# Mutating a nanobody against citrate lyase acyl carrier protein

The surface that the nanobody came to cover on bacterial citrate lyase acyl carrier protein is made mostly of β-strands, with a few loop residues and one helical residue alongside. It presents a mixture of hydrophobic, polar and charged side chains.

Target sequence: MTIKKPAKCGTLESNDIFLMVTPNEHGIEIDLESSVMQQFGNRIKEVIENKLKDLGINNIKVVAQDKGALDYTIEARVETAIKRGMM

Starting nanobody (VHH, 113 residues): QVQLQESGGGLVQPGGSLRLSCAASGTTLEDHWLGWYRQAPGKERELVASILDEDEIVYAESVEGRFTISRDNVKNTLYLQMNSLKPEDTAMYYCRDFQSSSWGQGTQVTVSS

Structure prediction before any mutation:
């Protein structure tokens, strides 16, 4: 399953993550930049990917700019972005 | 292939203005997420502004109120109007089409006091 249209969620402020999502036909693609990239980049990608899979999304492009968001914030932003992309 | 070309950078005094352009070929930018990033020497590249349409625009806090992102679908071109420039805005500026993951080569902006 994928989304029907591009969508966004989040902000570029401290302790948040900004997500832009768009339809994609060749799997889950995550392009992440983060203020904590070296230490937590792999973990942030894992949280995004696992939430997408939990929502049944197998094909999507995600571009993310993280400013130190907590895992549950990331999960909430992903869910909202997907809901907006399904509209 | 998708190509993006930035232009409009230069040397400017603090308080000045510049308008950056990003012309696209090999794709149509309409209905795409588009963005401007910048990278200062020794710093990580950061998203400065993004646009999907007139109601879907986001700015970094550091530039909000001073920079304006816009798009001309007829010219297939993305713009960044930069006002009230500060030395901290000195960086290489890149445009990006998020759909194709394409980057331009960048245009240098230098704000020198």
């Amino acid at each position: 399953m994928t989304i029907k249209k591009p969508a966004k969620c989040g902000t570029l402020e401290s302790n948040d993550i900004f997500l832009m999502v768009t339809p994609n036909e060749h799997g889950i693609e995550i392009d992440l930049e983060s203020s904590v990239m070296q230490q937590f980049g792999n973990r942030i990608k894992e949280v995004i990917e696992n939430k997408l899979k939990d929502l049944g999304i197998n094909n999507i492009k995600v571009v993310a700019q993280d400013k130190g968001a907590l895992d549950y914030t990331i999960e909430a932003r992903v869910e909202t972005a997907i809901k907006r992309g399904m509209m | 292939q998708v190509q993006l070309q930035e232009s409009g950078g230069g040397l400017v005094q603090p308080g000045g203005s510049l308008r950056l352009s990003c012309a696209a070929s090999g794709t149509t930018l309409e209905d795409h997420w588009l963005g401007w990033y910048r990278q200062a020497p020794g710093k990580e590249r950061e998203l400065v502004a993004s646009i999907l349409d007139e109601d879907e625009i986001v700015y970094a806090e550091s530039v909000e109120g001073r920079f304006t992102i816009s798009r001309d679908n007829v010219k297939n071109t993305l713009y960044l109007q930069m006002n009230s420039l500060k030395p901290e805005d000195t960086a290489m500026y890149y445009c990006r089409d998020f759909q194709s993951s394409s980057w331009g080569q960048g245009t240098q902006v230098t704000v020198s006091s």

All structures and binding effects described here were computed rather than measured, so however plausible they seem, they remain predictions. A script chose the mutations, and each trial was built on and compared with the current lead, the best design up to that point.

## Trial 1: Q99N

Q99N, in the binder's CDR3, left predicted binding about the same. The mutation kept the amide and shortened the side chain by one carbon. Neither the starting design nor the variant could be placed reliably on the target, so there were no contacts to compare. The starting design remained the current lead.

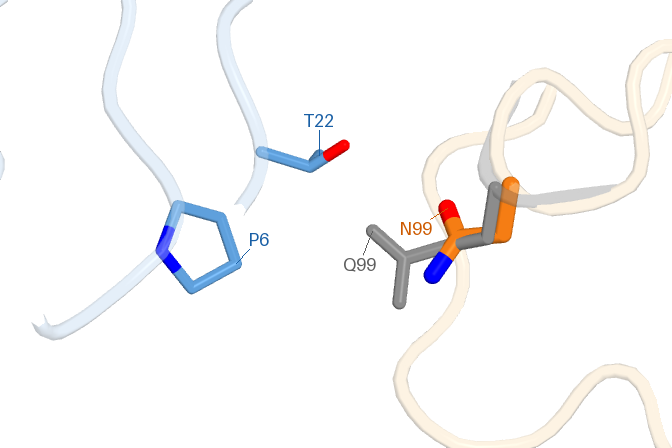
Q99N with target P6 and T22, showing the old side chain in gray, the new one in orange and target residues in blue. Throughout, dashed lines are the polar contacts of just the one model drawn; the text counts only contacts that most of the models share.

## Trial 2: Y59S+F98Y

Predicted affinity decreased with Y59S+F98Y. The pair removed an aromatic ring from CDR2 and added a hydroxyl to a ring in CDR3. The binding orientation was still uncertain, and the loss could not be traced to a contact or to either mutation alone. Both were dropped.

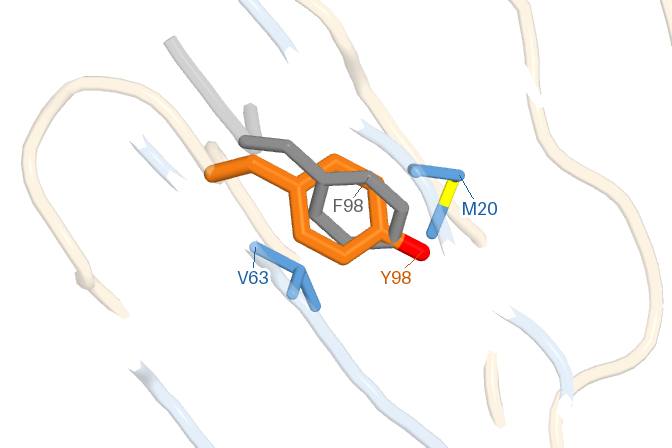
F98Y shown with target M20 and V63.

## Trial 3: E56D+S101G

E56D+S101G made no appreciable difference to predicted binding. Shortening an acidic side chain in CDR2 and removing a small polar one from CDR3 still gave no dependable model of the complex. The pair was not kept.

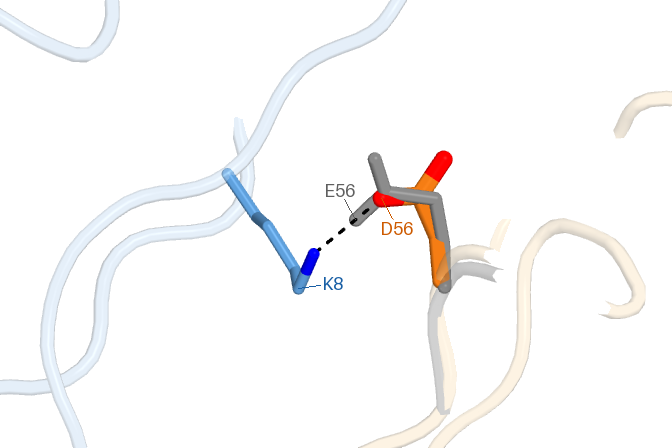
E56D shown with target K8.

## Trial 4: S50D

With S50D, predicted binding was essentially unchanged. A negative charge replaced a neutral hydroxyl in CDR2, but the nanobody's placement stayed unresolved, and the current lead kept its serine.

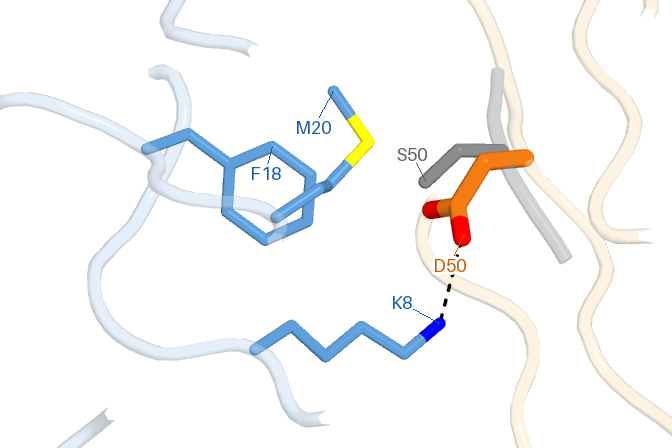
S50D alongside target K8, F18 and M20.

## Trial 5: S50L

S50L brought a predicted loss. Leucine put a larger, hydrophobic side chain at the same CDR2 position. Without a trustworthy arrangement of the two proteins, no contact could explain the result. The mutation was discarded.

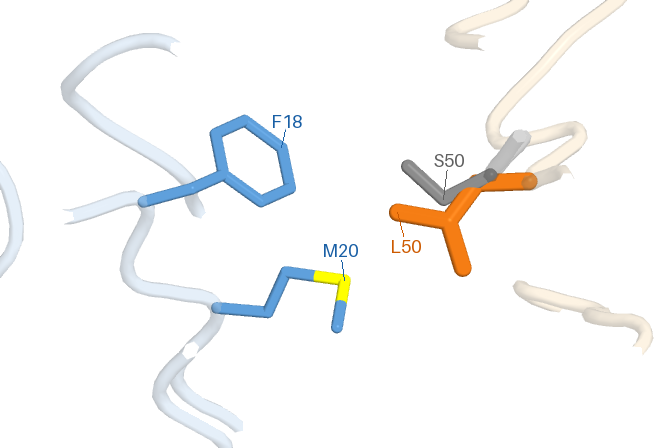
S50L alongside target F18 and M20.

## Trial 6: E56D+V58D

E56D+V58D produced a large predicted gain. The nanobody now took up a well-defined position on the target. Both CDR2 aspartates lay against target K8 and formed salt bridges with it, and binder D58 also contacted target F18.

A pair of short acidic side chains around an exposed lysine plausibly anchored the loop. E56D had made no evident difference when combined with S101G, which hints that the new charge at position 58 mattered, but neither mutation was tested alone and the credit belongs to the pair. This variant became the current lead.

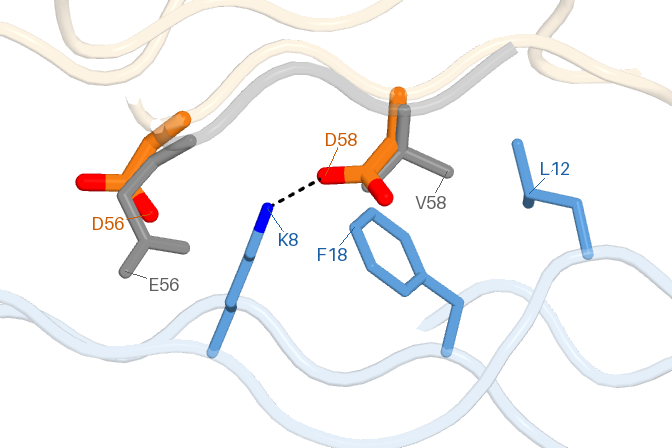
E56D+V58D with target K8, L12 and F18.

## Trial 7: E30R

Predicted affinity held about level with E30R in CDR1. Neither the glutamate nor the arginine made a consistent contact with the target, which probably explains why even a charge reversal mattered so little. The current lead retained E30.

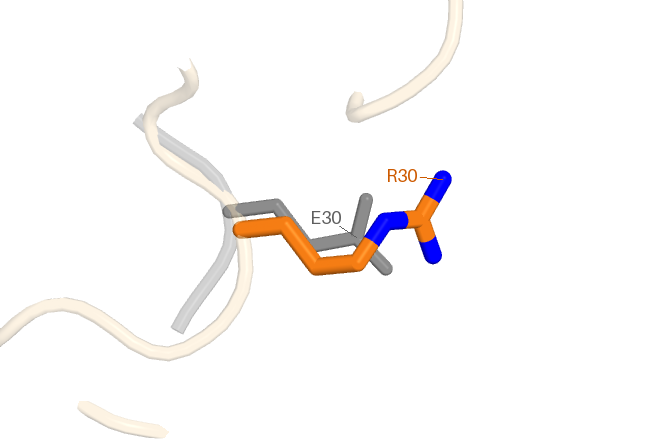
E30R, with no target residue near enough to be drawn.

## Trial 8: R96H

R96H, in CDR3, reduced predicted binding. The arginine had formed a salt bridge with target D31, whereas histidine, shorter and mostly uncharged, only grazed that residue.

The effects reached other loops. Binder W33 lost its hydrogen bonds to the backbone of target A7 and V21, and binder L52 lost contact with target P6. This suggested that the salt bridge helped to seat the whole nanobody. R96 stayed.

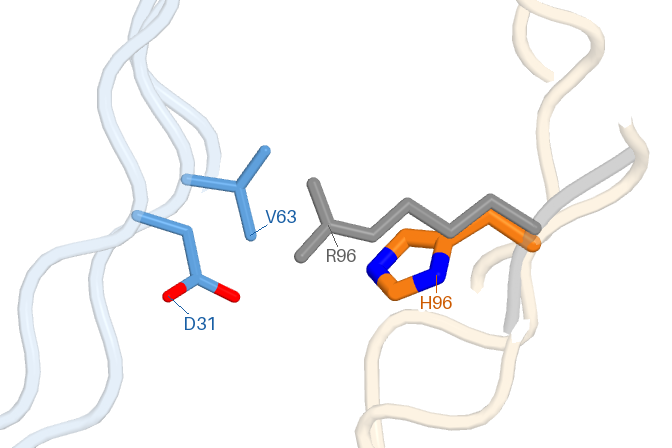
R96H with target D31 and V63.

## Trial 9: S50D

Tried again on the current lead, S50D decreased predicted affinity. The serine had only brushed target F18 and M20, while the aspartate pressed against both and formed a salt bridge with target K8. Binder W33 gained contact with target T22, and binder R96 with target V63.

However, W33 lost its hydrogen bonds to the target backbone at A7 and V21, and binder L52 left target P6. A charge beside hydrophobic residues is costly to strip of water, and target K8 already had acidic partners. Together with the leucine result, this suggested that position 50 suits a small, neutral residue. The serine was retained.

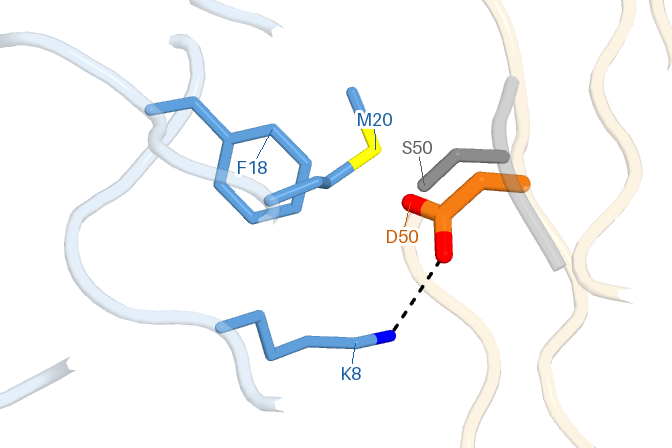
S50D with target K8, F18 and M20.

## Trial 10: R96F

A predicted loss followed R96F. Phenylalanine rested against target V63 but could not replace the salt bridge with target D31. As with histidine, binder W33 lost its bonds to the backbone of target A7 and V21, and binder L52 its contact with target P6. Hydrophobic contact appeared to be a poor trade for the charge pair, and the mutation was dropped.

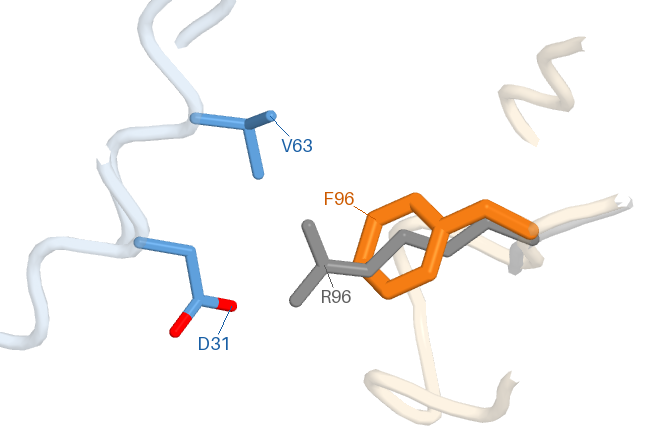
R96F beside target D31 and V63.

## Trial 11: F98M

F98M, in CDR3, improved predicted binding. Methionine kept the phenylalanine's contacts with target M20 and V63. The backbone hydrogen bond from this position to target K61 disappeared, while binder S101 gained a hydrogen bond to target D31. A slimmer, flexible side chain may have fitted this hydrophobic patch more easily than a rigid ring. The variant became the current lead.

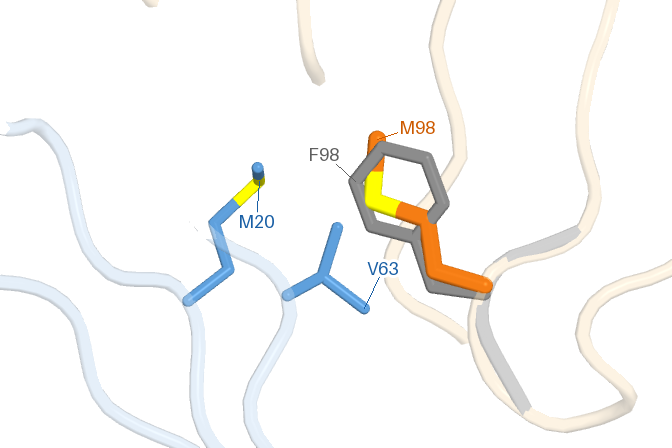
F98M beside target M20 and V63.

## Trial 12: M98Y+S101K

Predicted affinity decreased sharply with M98Y+S101K. In the current lead, M98 had contacted target M20 and V63, and S101 had hydrogen-bonded to target D31 and K61. After these CDR3 changes, the nanobody could no longer be positioned with confidence.

The tyrosine may have been too bulky, or the lysine may have been repelled by target K61, but the trial could not separate these possibilities. Neither mutation was kept.

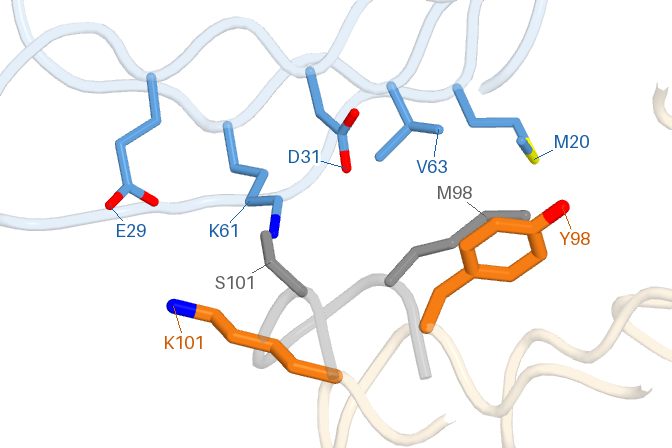
M98Y+S101K with target M20, E29, D31, K61 and V63.

## Trial 13: W33K+S101Y

W33K+S101Y reduced predicted binding. In CDR1, the tryptophan had lain against target A7, K8 and M20 and hydrogen-bonded to the backbone of target A7 and V21. Lysine touched target P6 and M20 and made neither bond.

In CDR3, the tyrosine exchanged serine's hydrogen bonds to target D31 and K61 for bonds to the backbone of target E29 and V62, and it covered target D31, K61 and V63. Binder L52 shifted from target P6 to K8 and M20, and binder Q99 gained a backbone hydrogen bond to target K61. Packing was lost between binder D58 and target K8, and between binder R96 and target D31.

Losing the tryptophan may have outweighed any benefit from the tyrosine, although neither effect was isolated. Both mutations were discarded.

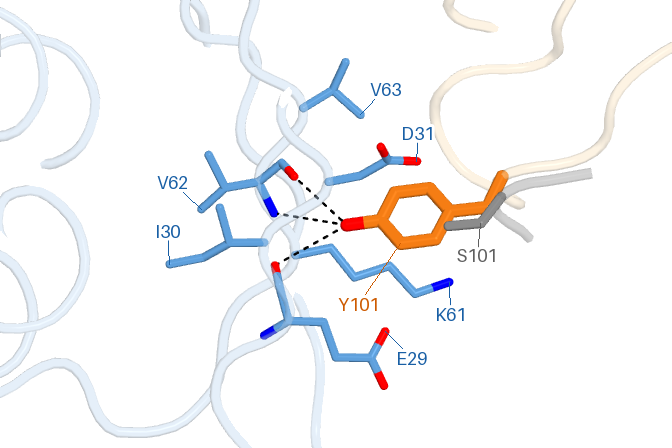
S101Y with target E29, I30, D31, K61, V62 and V63.

## Trial 14: S101H

S101H caused a large predicted loss. Histidine kept a hydrogen bond to target K61 and leaned against it, but bonded to target E29 in place of D31. Elsewhere, binder W33 lost its bond to the backbone of target V21, binder R96 its packing against target D31, and binder Q99 its hydrogen bond to target T22. The histidine's polar contacts seem to have come at the expense of the surrounding interface. The current lead was unchanged.

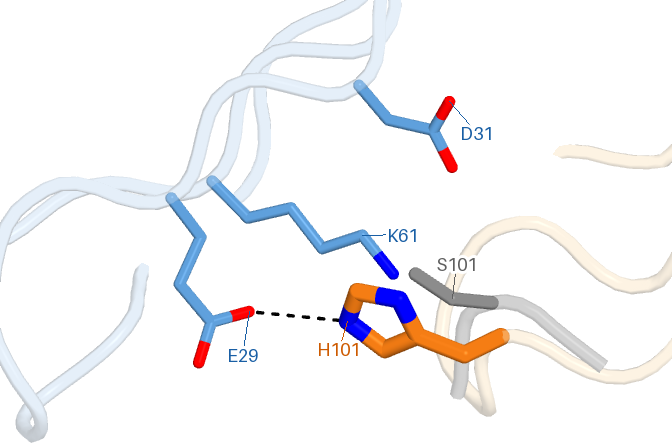
S101H with target E29, D31 and K61.

## Trial 15: M98V

Predicted affinity increased with M98V. Valine gave up methionine's contact with target M20 and kept the one with V63. It also lay against target K61 and restored the backbone hydrogen bond to it. Binder R96 gained contact with target V63 and binder Q99 with target T22, while binder S101 lost its bond to target D31.

From phenylalanine through methionine to valine, each smaller hydrophobic side chain had fared better, perhaps by letting CDR3 settle closer to the strands. V98 was carried forward in the current lead.

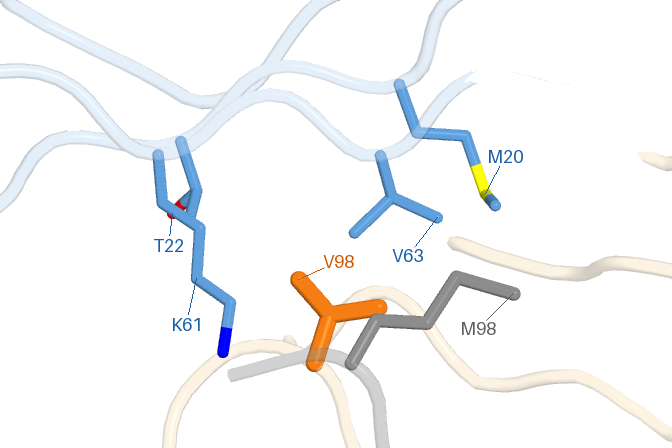
M98V with target M20, T22, K61 and V63.

## Trial 16: S101W

S101W gave a predicted gain. Serine had offered a hydrogen bond to target K61, whereas tryptophan spread across target E29, I30, D31, K61 and V63. The backbone hydrogen bond to target K61 passed from binder V98 to Q99, and binder S50 came to rest against target M20. Binder R96 lost contact with target V63 but was also no longer close to the like charge of target K61.

The broad indole probably suited the valine and the nonpolar stems of the charged side chains here, a surface that the smaller, more polar histidine had not covered. Reduced repulsion may also have helped. This variant became the current lead.

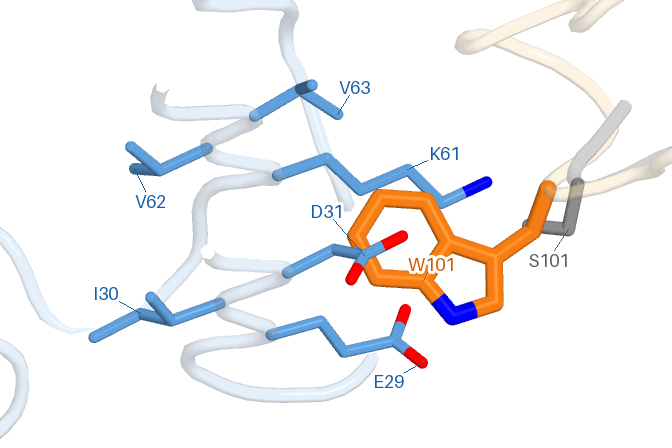
S101W with target E29, I30, D31, K61, V62 and V63.

## Trial 17: R96G

R96G greatly reduced predicted binding. The salt bridge with target D31 vanished, and glycine made no lasting contact. Binder W33 again lost its bonds to the backbone of target A7 and V21. In the binder's framework, Y37 lost contact with target E33, and E44 came close to that same acidic residue.

New contacts from binder W33 to target P6 and from binder V98 to target M20 did not compensate. Glycine supplied neither charge nor packing and may also have loosened the loop. R96 was retained.

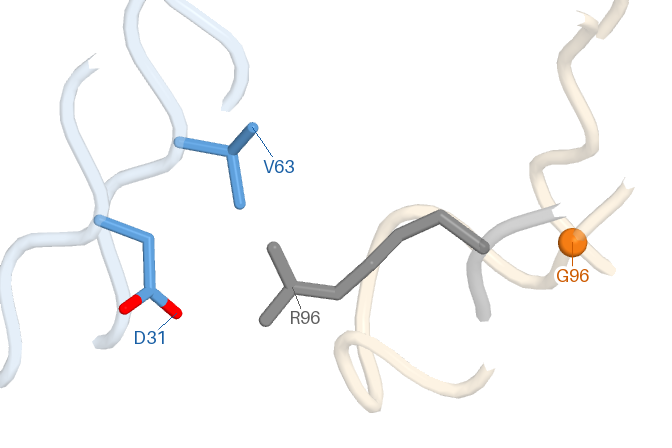
R96G with target D31 and V63.

## Final design: E56D+V58D+F98V+S101W

The best design overall came from trial 16. Its predicted binding was greatly improved over the start, and its interface was modelled with confidence.

Final sequence: QVQLQESGGGLVQPGGSLRLSCAASGTTLEDHWLGWYRQAPGKERELVASILDEDDIDYAESVEGRFTISRDNVKNTLYLQMNSLKPEDTAMYYCRDVQSWSWGQGTQVTVSS

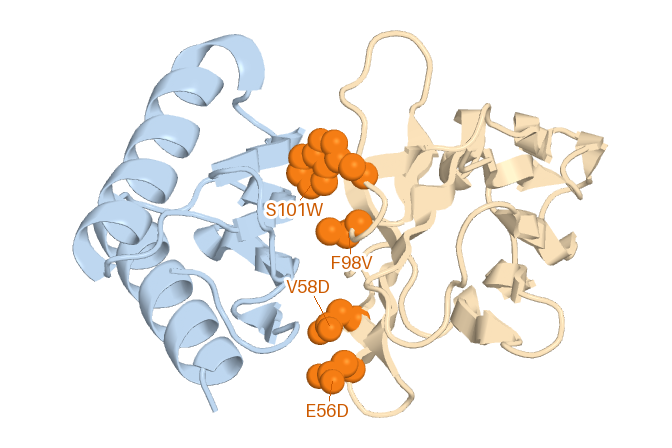
The whole final complex, with the target in pale blue, the binder in pale orange and the side chains that differ from the start as orange spheres.

## What this target wants from a binder

The predictions favored matched charges at particular sites: aspartates at binder positions 56 and 58 for target K8, and arginine at position 96 for target D31. The framework contributed too, though these positions were never varied. Binder R45 paired with target E33, binder E46 with target K67, and binder L47 lay against target L12, F18 and Q65.

Around target V63, the predictions favored a compact hydrophobic residue at binder position 98 and a broad tryptophan at 101. Binder W33 also appeared important, since one or both of its hydrogen bonds to the target backbone disappeared in many of the predicted losses, although it was never mutated alone.

The predictions argued against replacing binder R96, putting histidine at 101, or placing leucine or aspartate at 50. Tyrosine at 98 and lysine at 33 or 101 occurred only in losing pairs, so the case against each is less certain. Overall, a new salt bridge or hydrogen bond was not enough for a predicted gain when the binder's hold on the target backbone slipped in exchange.